# Nanobody variants against ClpS

The target was the bacterial ATP-dependent Clp protease adapter protein ClpS.

Target sequence: MCAGKKSGRSGWDLARELTGNQSGVSEKSRTRTQQPPLFRVLMHNDDYTTMEFVVEVLQKVFHKSATEANRIMLHIHHQGTGVCGTFPFEIAETRVAQVHRLARQSGFPLRCSLEEA

Starting nanobody, numbered sequentially along the chain: DVQLVESGGGLVQPGGSLRLSCAASGFTSDLNSMGWFRQAPGKEREFIGAIRLSSGILYYAVSEKGRFTISRDNSKNTLYLQMNSLRPEDTAVYYCAAAITRDKYPVSESNFDYWGQGTLVTVSS

Folding the sequences together gives this model.
């Protein structure tokens, strides 16, 4: 986020490192039914996307209240990544694509990634 | 057919870094995703991460604590795995995989159609 964090080349790498750290509970840990796996959408801090844009995306794409969106935005800013929501695979992919589309339309490099929940 | 060739494996000390490459060749235009798996001796093959080629969306297993990063070159025929802060537990054969199936999430090995031969990474002091 563009709110005082300066991390030249490491912001993306740190966020990806953190997301790879929590072993996705594979389909093996879902007992025995045909439940589709859920995916966490992770949003990554960067040095250019404004805090206001992040809050707007969290409200518009992930349907967060203004209060919760601000809390998540601050978490991303301080910790490098934050969870935007958890959804079935197809919905999670769609939400990430929507974030990327809105961000690029506004000229921001904001990125999300997915990890199995 | 598609061929995948991994390279960049080897011996590295704990705390070190390696960058693995996977070169895809052949009829690659139909590929939907590419990813990395690993298999330690006596263990099941474990998903590391993948990219959906059309969207660039990245998927990661949680187990790596963000130490591993997937990227690709602009040609989209080469996939990279950057591994940092390596530990002895990361010792494994690392496999590149590719899928043509568009309707599957790219985290299960059963969803990948093509596999490389693997490259050995040994993390030892």
């Amino acid at each position: 986020m563009c709110a005082g964090k300066k991390s030249g080349r490491s912001g993306w790498d740190l966020a990806r490192e953190l997301t790879g750290n929590q072993s996705g509970v594979s389909e093996k840990s879902r007992t025995r039914t045909q439940q589709p796996p859920l995916f966490r959408v992770l949003m990554h801090n960067d040095d250019y996307t404004t805090m206001e844009f992040v809050v707007e995306v969290l409200q518009k794409v992930f349907h967060k209240s203004a209060t919760e969106a601000n809390r998540i935005m601050l978490h991303i800013h301080h910790q490098g990544t934050g969870v935007c929501g958890t959804f079935p695979f197809e919905i999670a992919e769609t939400r990430v694509a929507q974030v990327h589309r809105l961000a690029r339309q506004s000229g921001f490099p904001l990125r999300c990634s997915l990890e199995e929940a | 057919d598609v061929q995948l060739v991994e390279s960049g494996g080897g011996l590295v000390q704990p705390g070190g870094s390696l960058r693995l490459s996977c070169a895809a060749s052949g009829f690659t235009s139909d590929l939907n995703s590419m990813g990395w798996f690993r298999q330690a001796p006596g263990k099941e093959r474990e998903f590391i991460g993948a990219i959906r080629l059309s969207s660039g969306i990245l998927y990661y297993a949680v187990s790596e604590k963000g130490r591993f990063t997937i990227s690709r070159d602009n040609s989209k025929n080469t996939l990279y795995l950057q591994m940092n802060s390596l530990r002895p537990e990361d010792t494994a054969v690392y496999y590149c995989a590719a899928a043509i199936t568009r309707d599957k999430y790219p985290v299960s090995e059963s969803n990948f159609d093509y596999w490389g031969q693997g490259t050995l990474v040994t993390v030892s002091s």

All structures and binding outcomes here came from computed models of the interface, not from measurements.

## Trial 1: D30S

D30S left predicted affinity about the same as that of the parent, the best design so far. Neither aspartate nor serine at this CDR1 position kept a contact with ClpS. The pose shifted and binder Arg102 gained a salt bridge to target Glu93, but with no net benefit, so the starting design remained the parent.

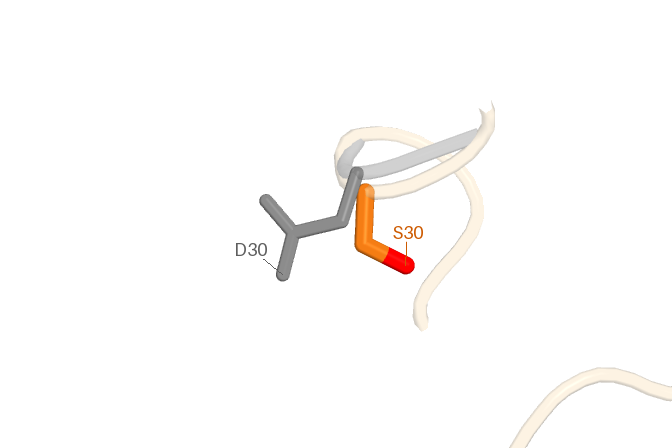
D30S, with no target residue near enough to draw; close-ups show the old side chain in gray, the new one in orange and target residues in blue. Only one of the repeated predictions is pictured each time, with dashes for its possible hydrogen bonds; the text goes by what most predictions agree on, which may be fewer bonds.

## Trial 2: I57W

I57W was expected to reduce affinity sharply and was dropped. In the parent, Ile57 of CDR2 lay against target Val96, on a helix, and Leu114, on a strand. With tryptophan, the nanobody could not be placed reliably. The indole was probably too bulky for this hydrophobic patch.

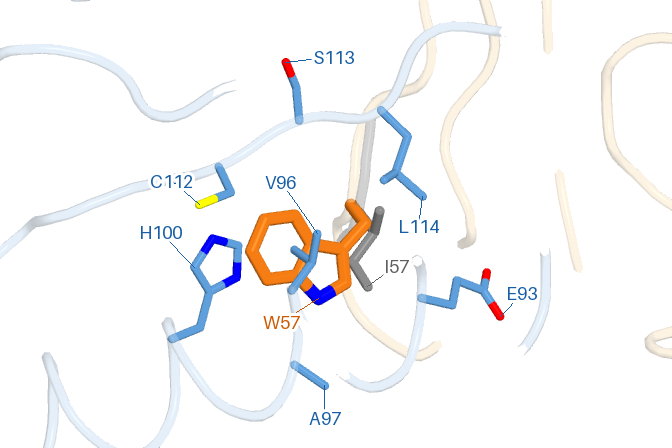
I57W laid onto the parent's pose, near target Glu93, Val96, Ala97, His100 and Leu114.

## Trial 3: Y105L

With Y105L, predicted affinity was essentially unchanged. Tyr105 in CDR3 had rested against target Pro37, Phe39 and Phe89, and leucine reached the same residues from a different pose. This nonpolar surface apparently required neither the ring nor the hydroxyl of tyrosine. The parent was retained.

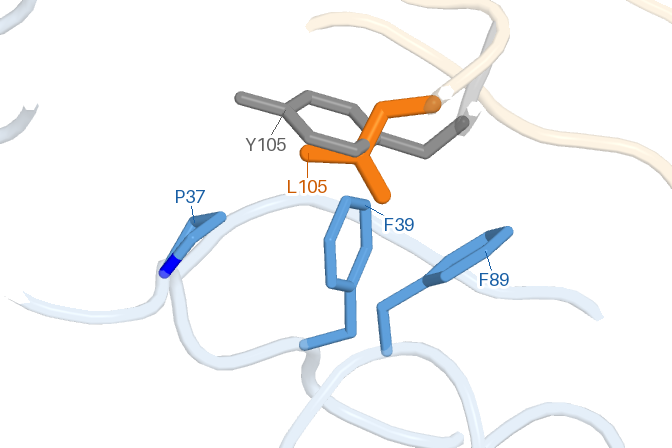
Y105L beside target Pro37, Phe39 and Phe89, with the parent laid onto the new pose.

## Trial 4: I57N

Predicted affinity was far lower with I57N. Isoleucine had covered target Val96 and Leu114, whereas the variant had no dependable binding geometry. Asparagine is close to isoleucine in size but polar, so together with I57W this suggested a need for both modest bulk and hydrophobicity. The binder kept Ile57.

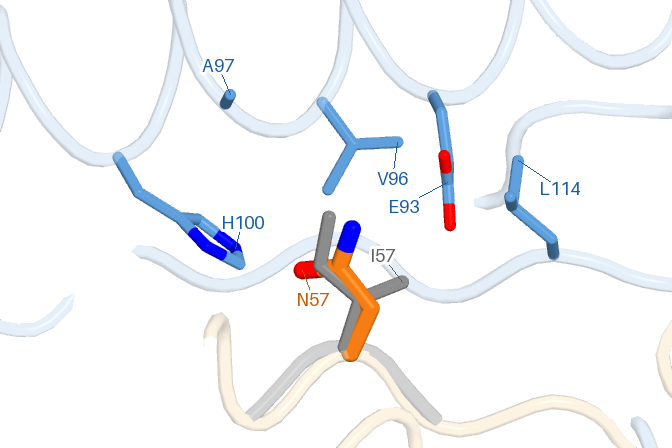
I57N superposed on the parent's pose, with target Glu93, Val96, Ala97, His100 and Leu114.

## Trial 5: S33A

S33A was expected to enhance affinity greatly. Residue 33 in CDR1 had no lasting contact with ClpS before or after. The pose shifted and binder Arg52 lost its packing against target Glu93, which did not explain the gain. Removing the hydroxyl may have helped the binding loops settle into a more favorable arrangement. The S33A variant became the parent.

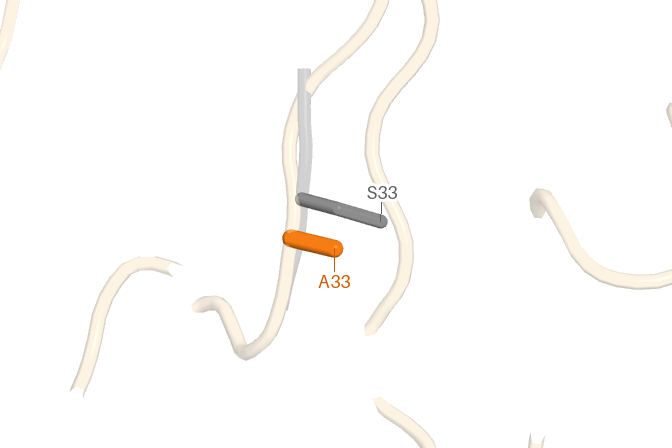
S33A, with no target residue close enough to be shown.

## Trial 6: G56M

On the new parent, G56M gave much lower predicted affinity and was set aside. Gly56 in CDR2 had only grazed target Arg111, while methionine formed a backbone hydrogen bond to it in a shifted pose. The added bond could not account for a loss. Glycine allows backbone angles that strain other residues, and the loop may have depended on that freedom.

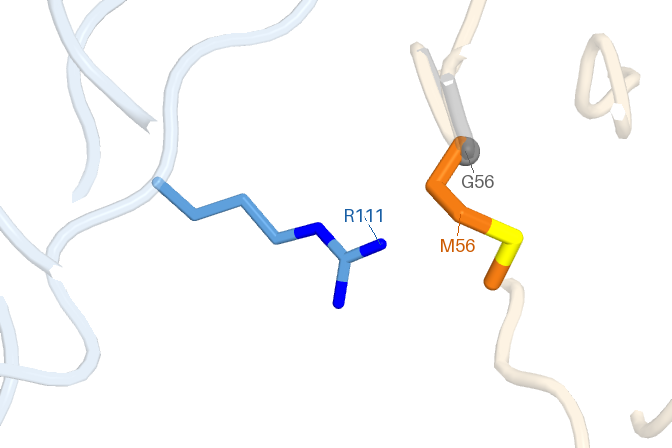
G56M next to target Arg111.

## Trial 7: D30S

Repeated on the S33A parent, D30S gave higher predicted affinity. The pose moved, but binder residue 30 again made no persistent contact with ClpS, leaving the cause unclear. Since the same mutation had been neutral in trial 1, its benefit seemed to depend on Ala33, nearby in CDR1. D30S+S33A was carried forward as the parent.

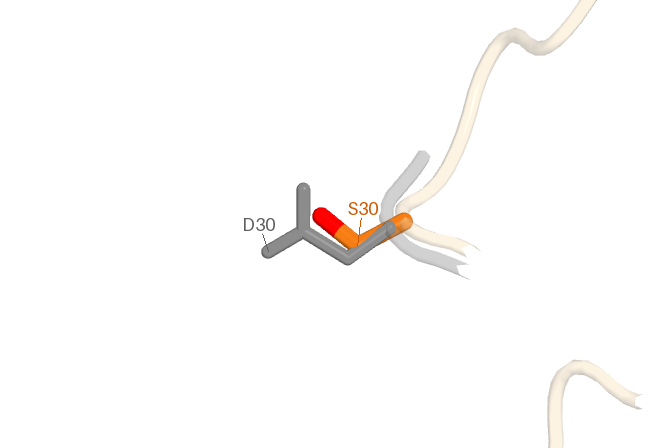
D30S with the parent laid onto the new pose and no target residue within drawing range.

## Trial 8: Y105V

Y105V made little difference to predicted affinity. Valine kept the contacts with target Phe39 and Phe89 but no longer reached Pro37, and in the shifted pose binder Tyr60 settled against target Ser113. A small nonpolar side chain thus seemed sufficient for the two aromatic rings. The parent stayed as it was.

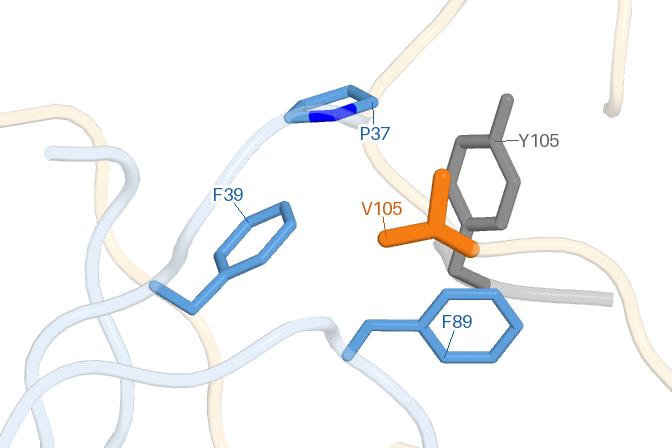
Y105V with target Pro37, Phe39 and Phe89.

## Trial 9: V107F

V107F lowered predicted affinity steeply and was not kept. Val107 in CDR3 had leaned on target Phe39, but phenylalanine found no stable contact, perhaps because its ring did not fit the same space. As the pose shifted, binder Tyr59 exchanged target Phe39 for Phe89. New packing of binder Tyr60 against target Ser113 and a hydrogen bond from binder Tyr105 to target Glu116 did not compensate.

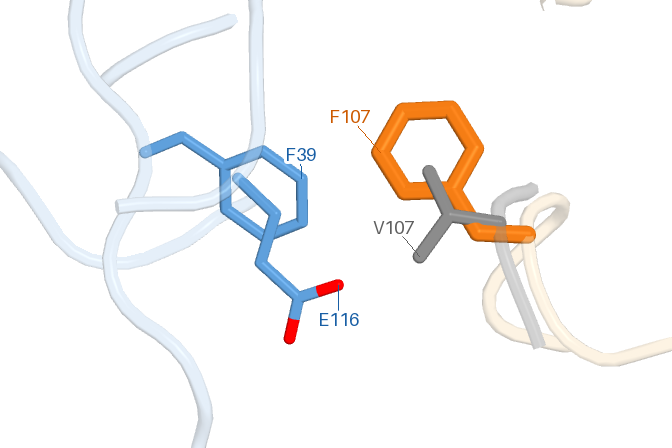
V107F with target Phe39 and Glu116.

## Trial 10: D103V

A large drop in predicted affinity followed D103V. Both side chains at this CDR3 position merely brushed target Phe89, but the interface rearranged elsewhere. Binder Ile57, Tyr59 and Val62 lost their packing against target Glu93, Phe39 and Glu115, respectively. In exchange, binder Tyr59 met target Phe89, binder Tyr60 formed a backbone hydrogen bond with target Glu116, and binder Arg102 made a salt bridge to target Glu93. The aspartate may have helped to shape CDR3, and it was retained.

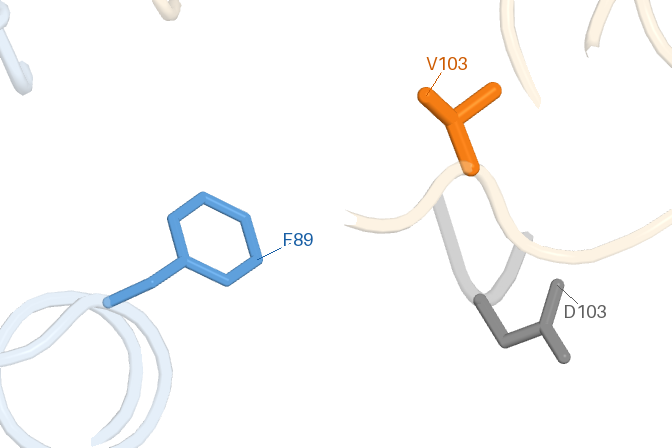
D103V near target Phe89.

## Trial 11: G56R

G56R was expected to reduce affinity severely. In this parent, Gly56 already made a backbone hydrogen bond to target Arg111, and arginine preserved it as the pose shifted. Charge repulsion could not explain the similar loss with neutral methionine, so a need for glycine's small size or backbone freedom was the simpler inference. The mutation was discarded.

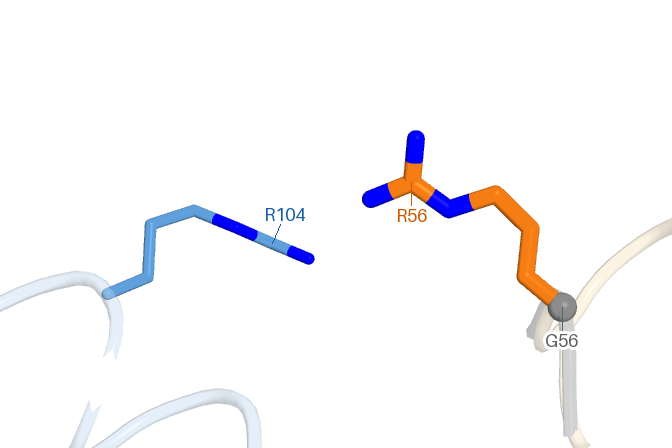
G56R with target Arg104.

## Trial 12: Y114I

Predicted affinity was lower with Y114I, and the parent stood. Binder residue 114, at the end of CDR3, had no consistent contact with ClpS in either form, so contacts offered no explanation. The pose did shift, possibly because the tyrosine ring had supported the base of the loop.

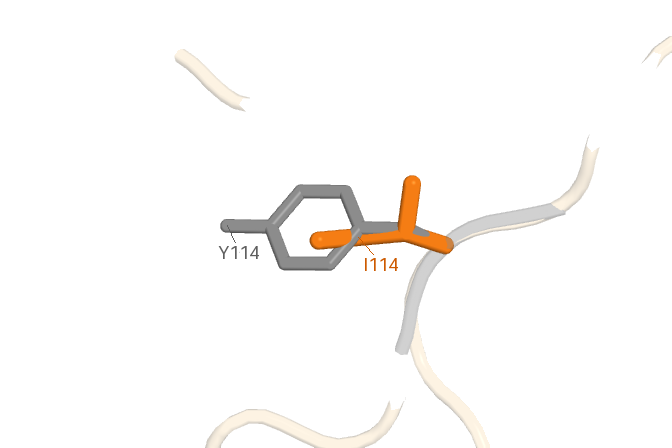
Y114I with the parent overlaid on the new pose and no target residue near enough to show.

## Trial 13: D113H

D113H made predicted affinity far lower and was rejected. Neither Asp113 in CDR3 nor its replacement held a contact with the target. The pose moved and brought binder Tyr59 against target Phe89. The loss was probably indirect, arising through the conformation of the loop.

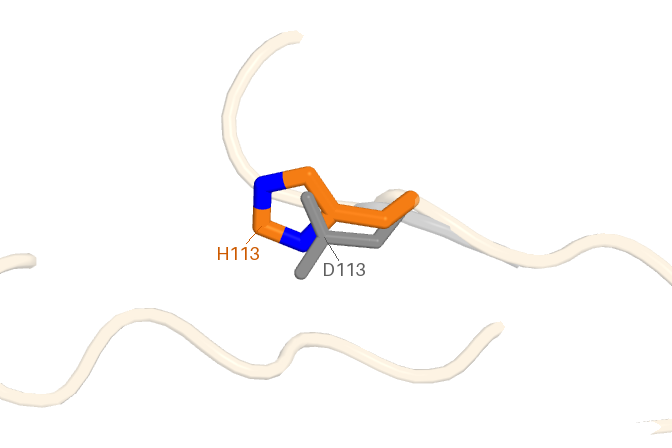
D113H with the parent overlaid on the new pose and no target residue in drawing range.

## Trial 14: D113A

D113A was also expected to reduce affinity greatly. Alanine, like aspartate, made no sustained contact with ClpS, while binder Tyr59 and Pro106 moved against target Phe89. Because a small replacement had fared as poorly as a large one, loss of the carboxylate seemed a likelier cause than crowding. The binder kept Asp113.

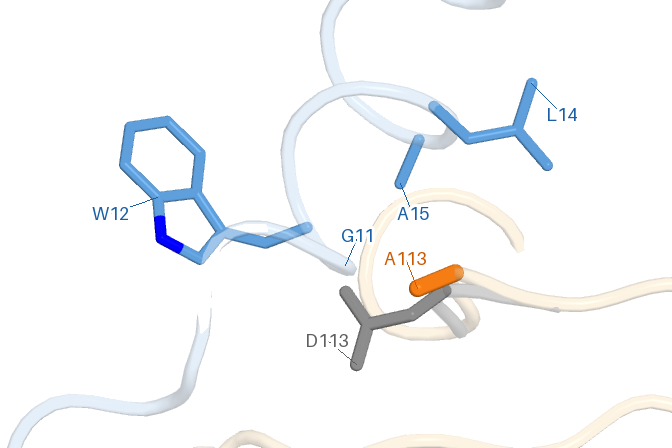
D113A with target Gly11, Trp12, Leu14 and Ala15, the parent laid onto the new pose.

## Trial 15: Y105M

Y105M reduced predicted affinity and was not adopted. Methionine touched target Pro37, Phe39 and Phe89 as tyrosine had, though in a shifted pose, so the contacts alone gave no reason. Leucine and valine had been tolerated here, and the more flexible, unbranched methionine may have made a less well-defined fit.

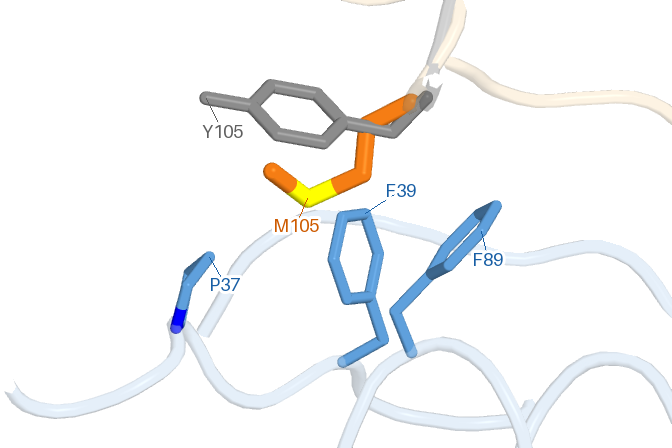
Y105M against target Pro37, Phe39 and Phe89, with the parent laid onto the new pose.

## Trial 16: Y105P

With Y105P, predicted affinity was much higher. Proline sat against target Phe39 and Phe89 and gave up the contact with target Pro37, while binder Tyr60 gained packing against target Ser113. Valine had produced the same contacts without a gain, which pointed to the backbone: proline's ring may have held CDR3 in a shape suited to the site. D30S+S33A+Y105P became the parent.

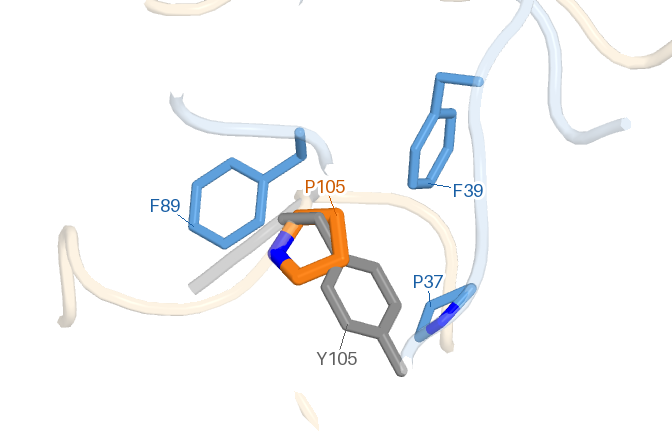
Y105P beside target Pro37, Phe39 and Phe89.

## Trial 17: I57N

On this parent, I57N again gave far lower predicted affinity. Isoleucine had fitted closely against target Glu93, Val96 and Leu114, whereas asparagine only skimmed those residues and His100. Its polar amide was presumably a poor match for the largely nonpolar patch, and the mutation was dropped.

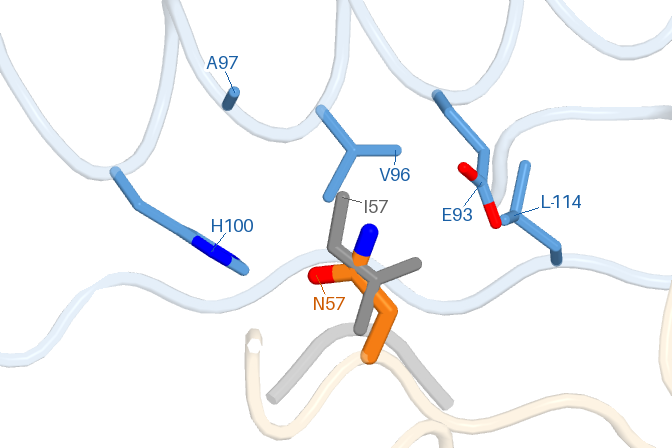
I57N with target Glu93, Val96, Ala97, His100 and Leu114.

## Final design: D30S+S33A+Y105P

The best design overall carried D30S+S33A+Y105P. Its interface was modelled with confidence, and its predicted affinity was far higher than that of the starting nanobody.

Final sequence: DVQLVESGGGLVQPGGSLRLSCAASGFTSSLNAMGWFRQAPGKEREFIGAIRLSSGILYYAVSEKGRFTISRDNSKNTLYLQMNSLRPEDTAVYYCAAAITRDKPPVSESNFDYWGQGTLVTVSS

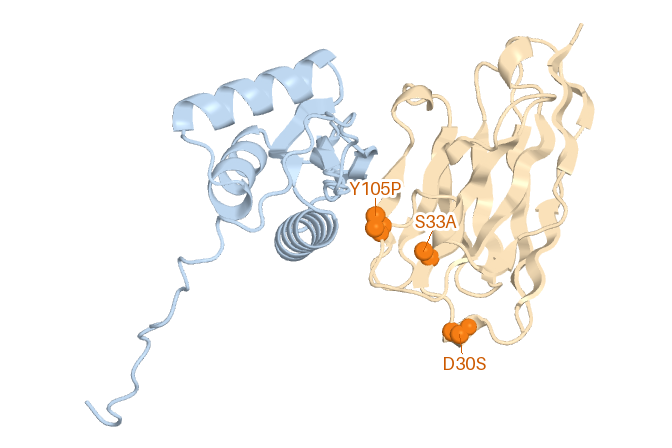
The final complex, with ClpS in pale blue, the nanobody in pale orange and the side chains of D30S+S33A+Y105P as orange spheres.

## What the predictions favored

CDR2 and the adjoining framework carried much of the interface. Binder Leu58 and Tyr60 made backbone hydrogen bonds to the target strand at Leu114, flanked by binder Tyr60 against target Ser113 and binder Val62 against target Glu115. On the target helix, Glu93 took a salt bridge from binder Arg52 and a hydrogen bond from binder Tyr59, which also lay against target Phe39 and Leu114. These binder positions were never varied, so their roles rested on the modelled contacts alone.

At the tested packing positions, the predictions favored compact nonpolar side chains: binder Ile57 against target Val96 and Leu114, binder Val107 against target Phe39, and a rigid proline at binder position 105 against target Phe39 and Phe89. They disfavored large aromatics at binder positions 57 and 107, a polar amide at 57 and methionine at 105.

Binder residues with little or no side-chain contact mattered as well. The predictions favored Ala33, and Ser30 alongside it, and went against every replacement tried for Gly56, Asp103, Asp113 and Tyr114. Several of those variants gained contacts yet lost predicted affinity, suggesting that preserving loop shape counted for more than adding interactions.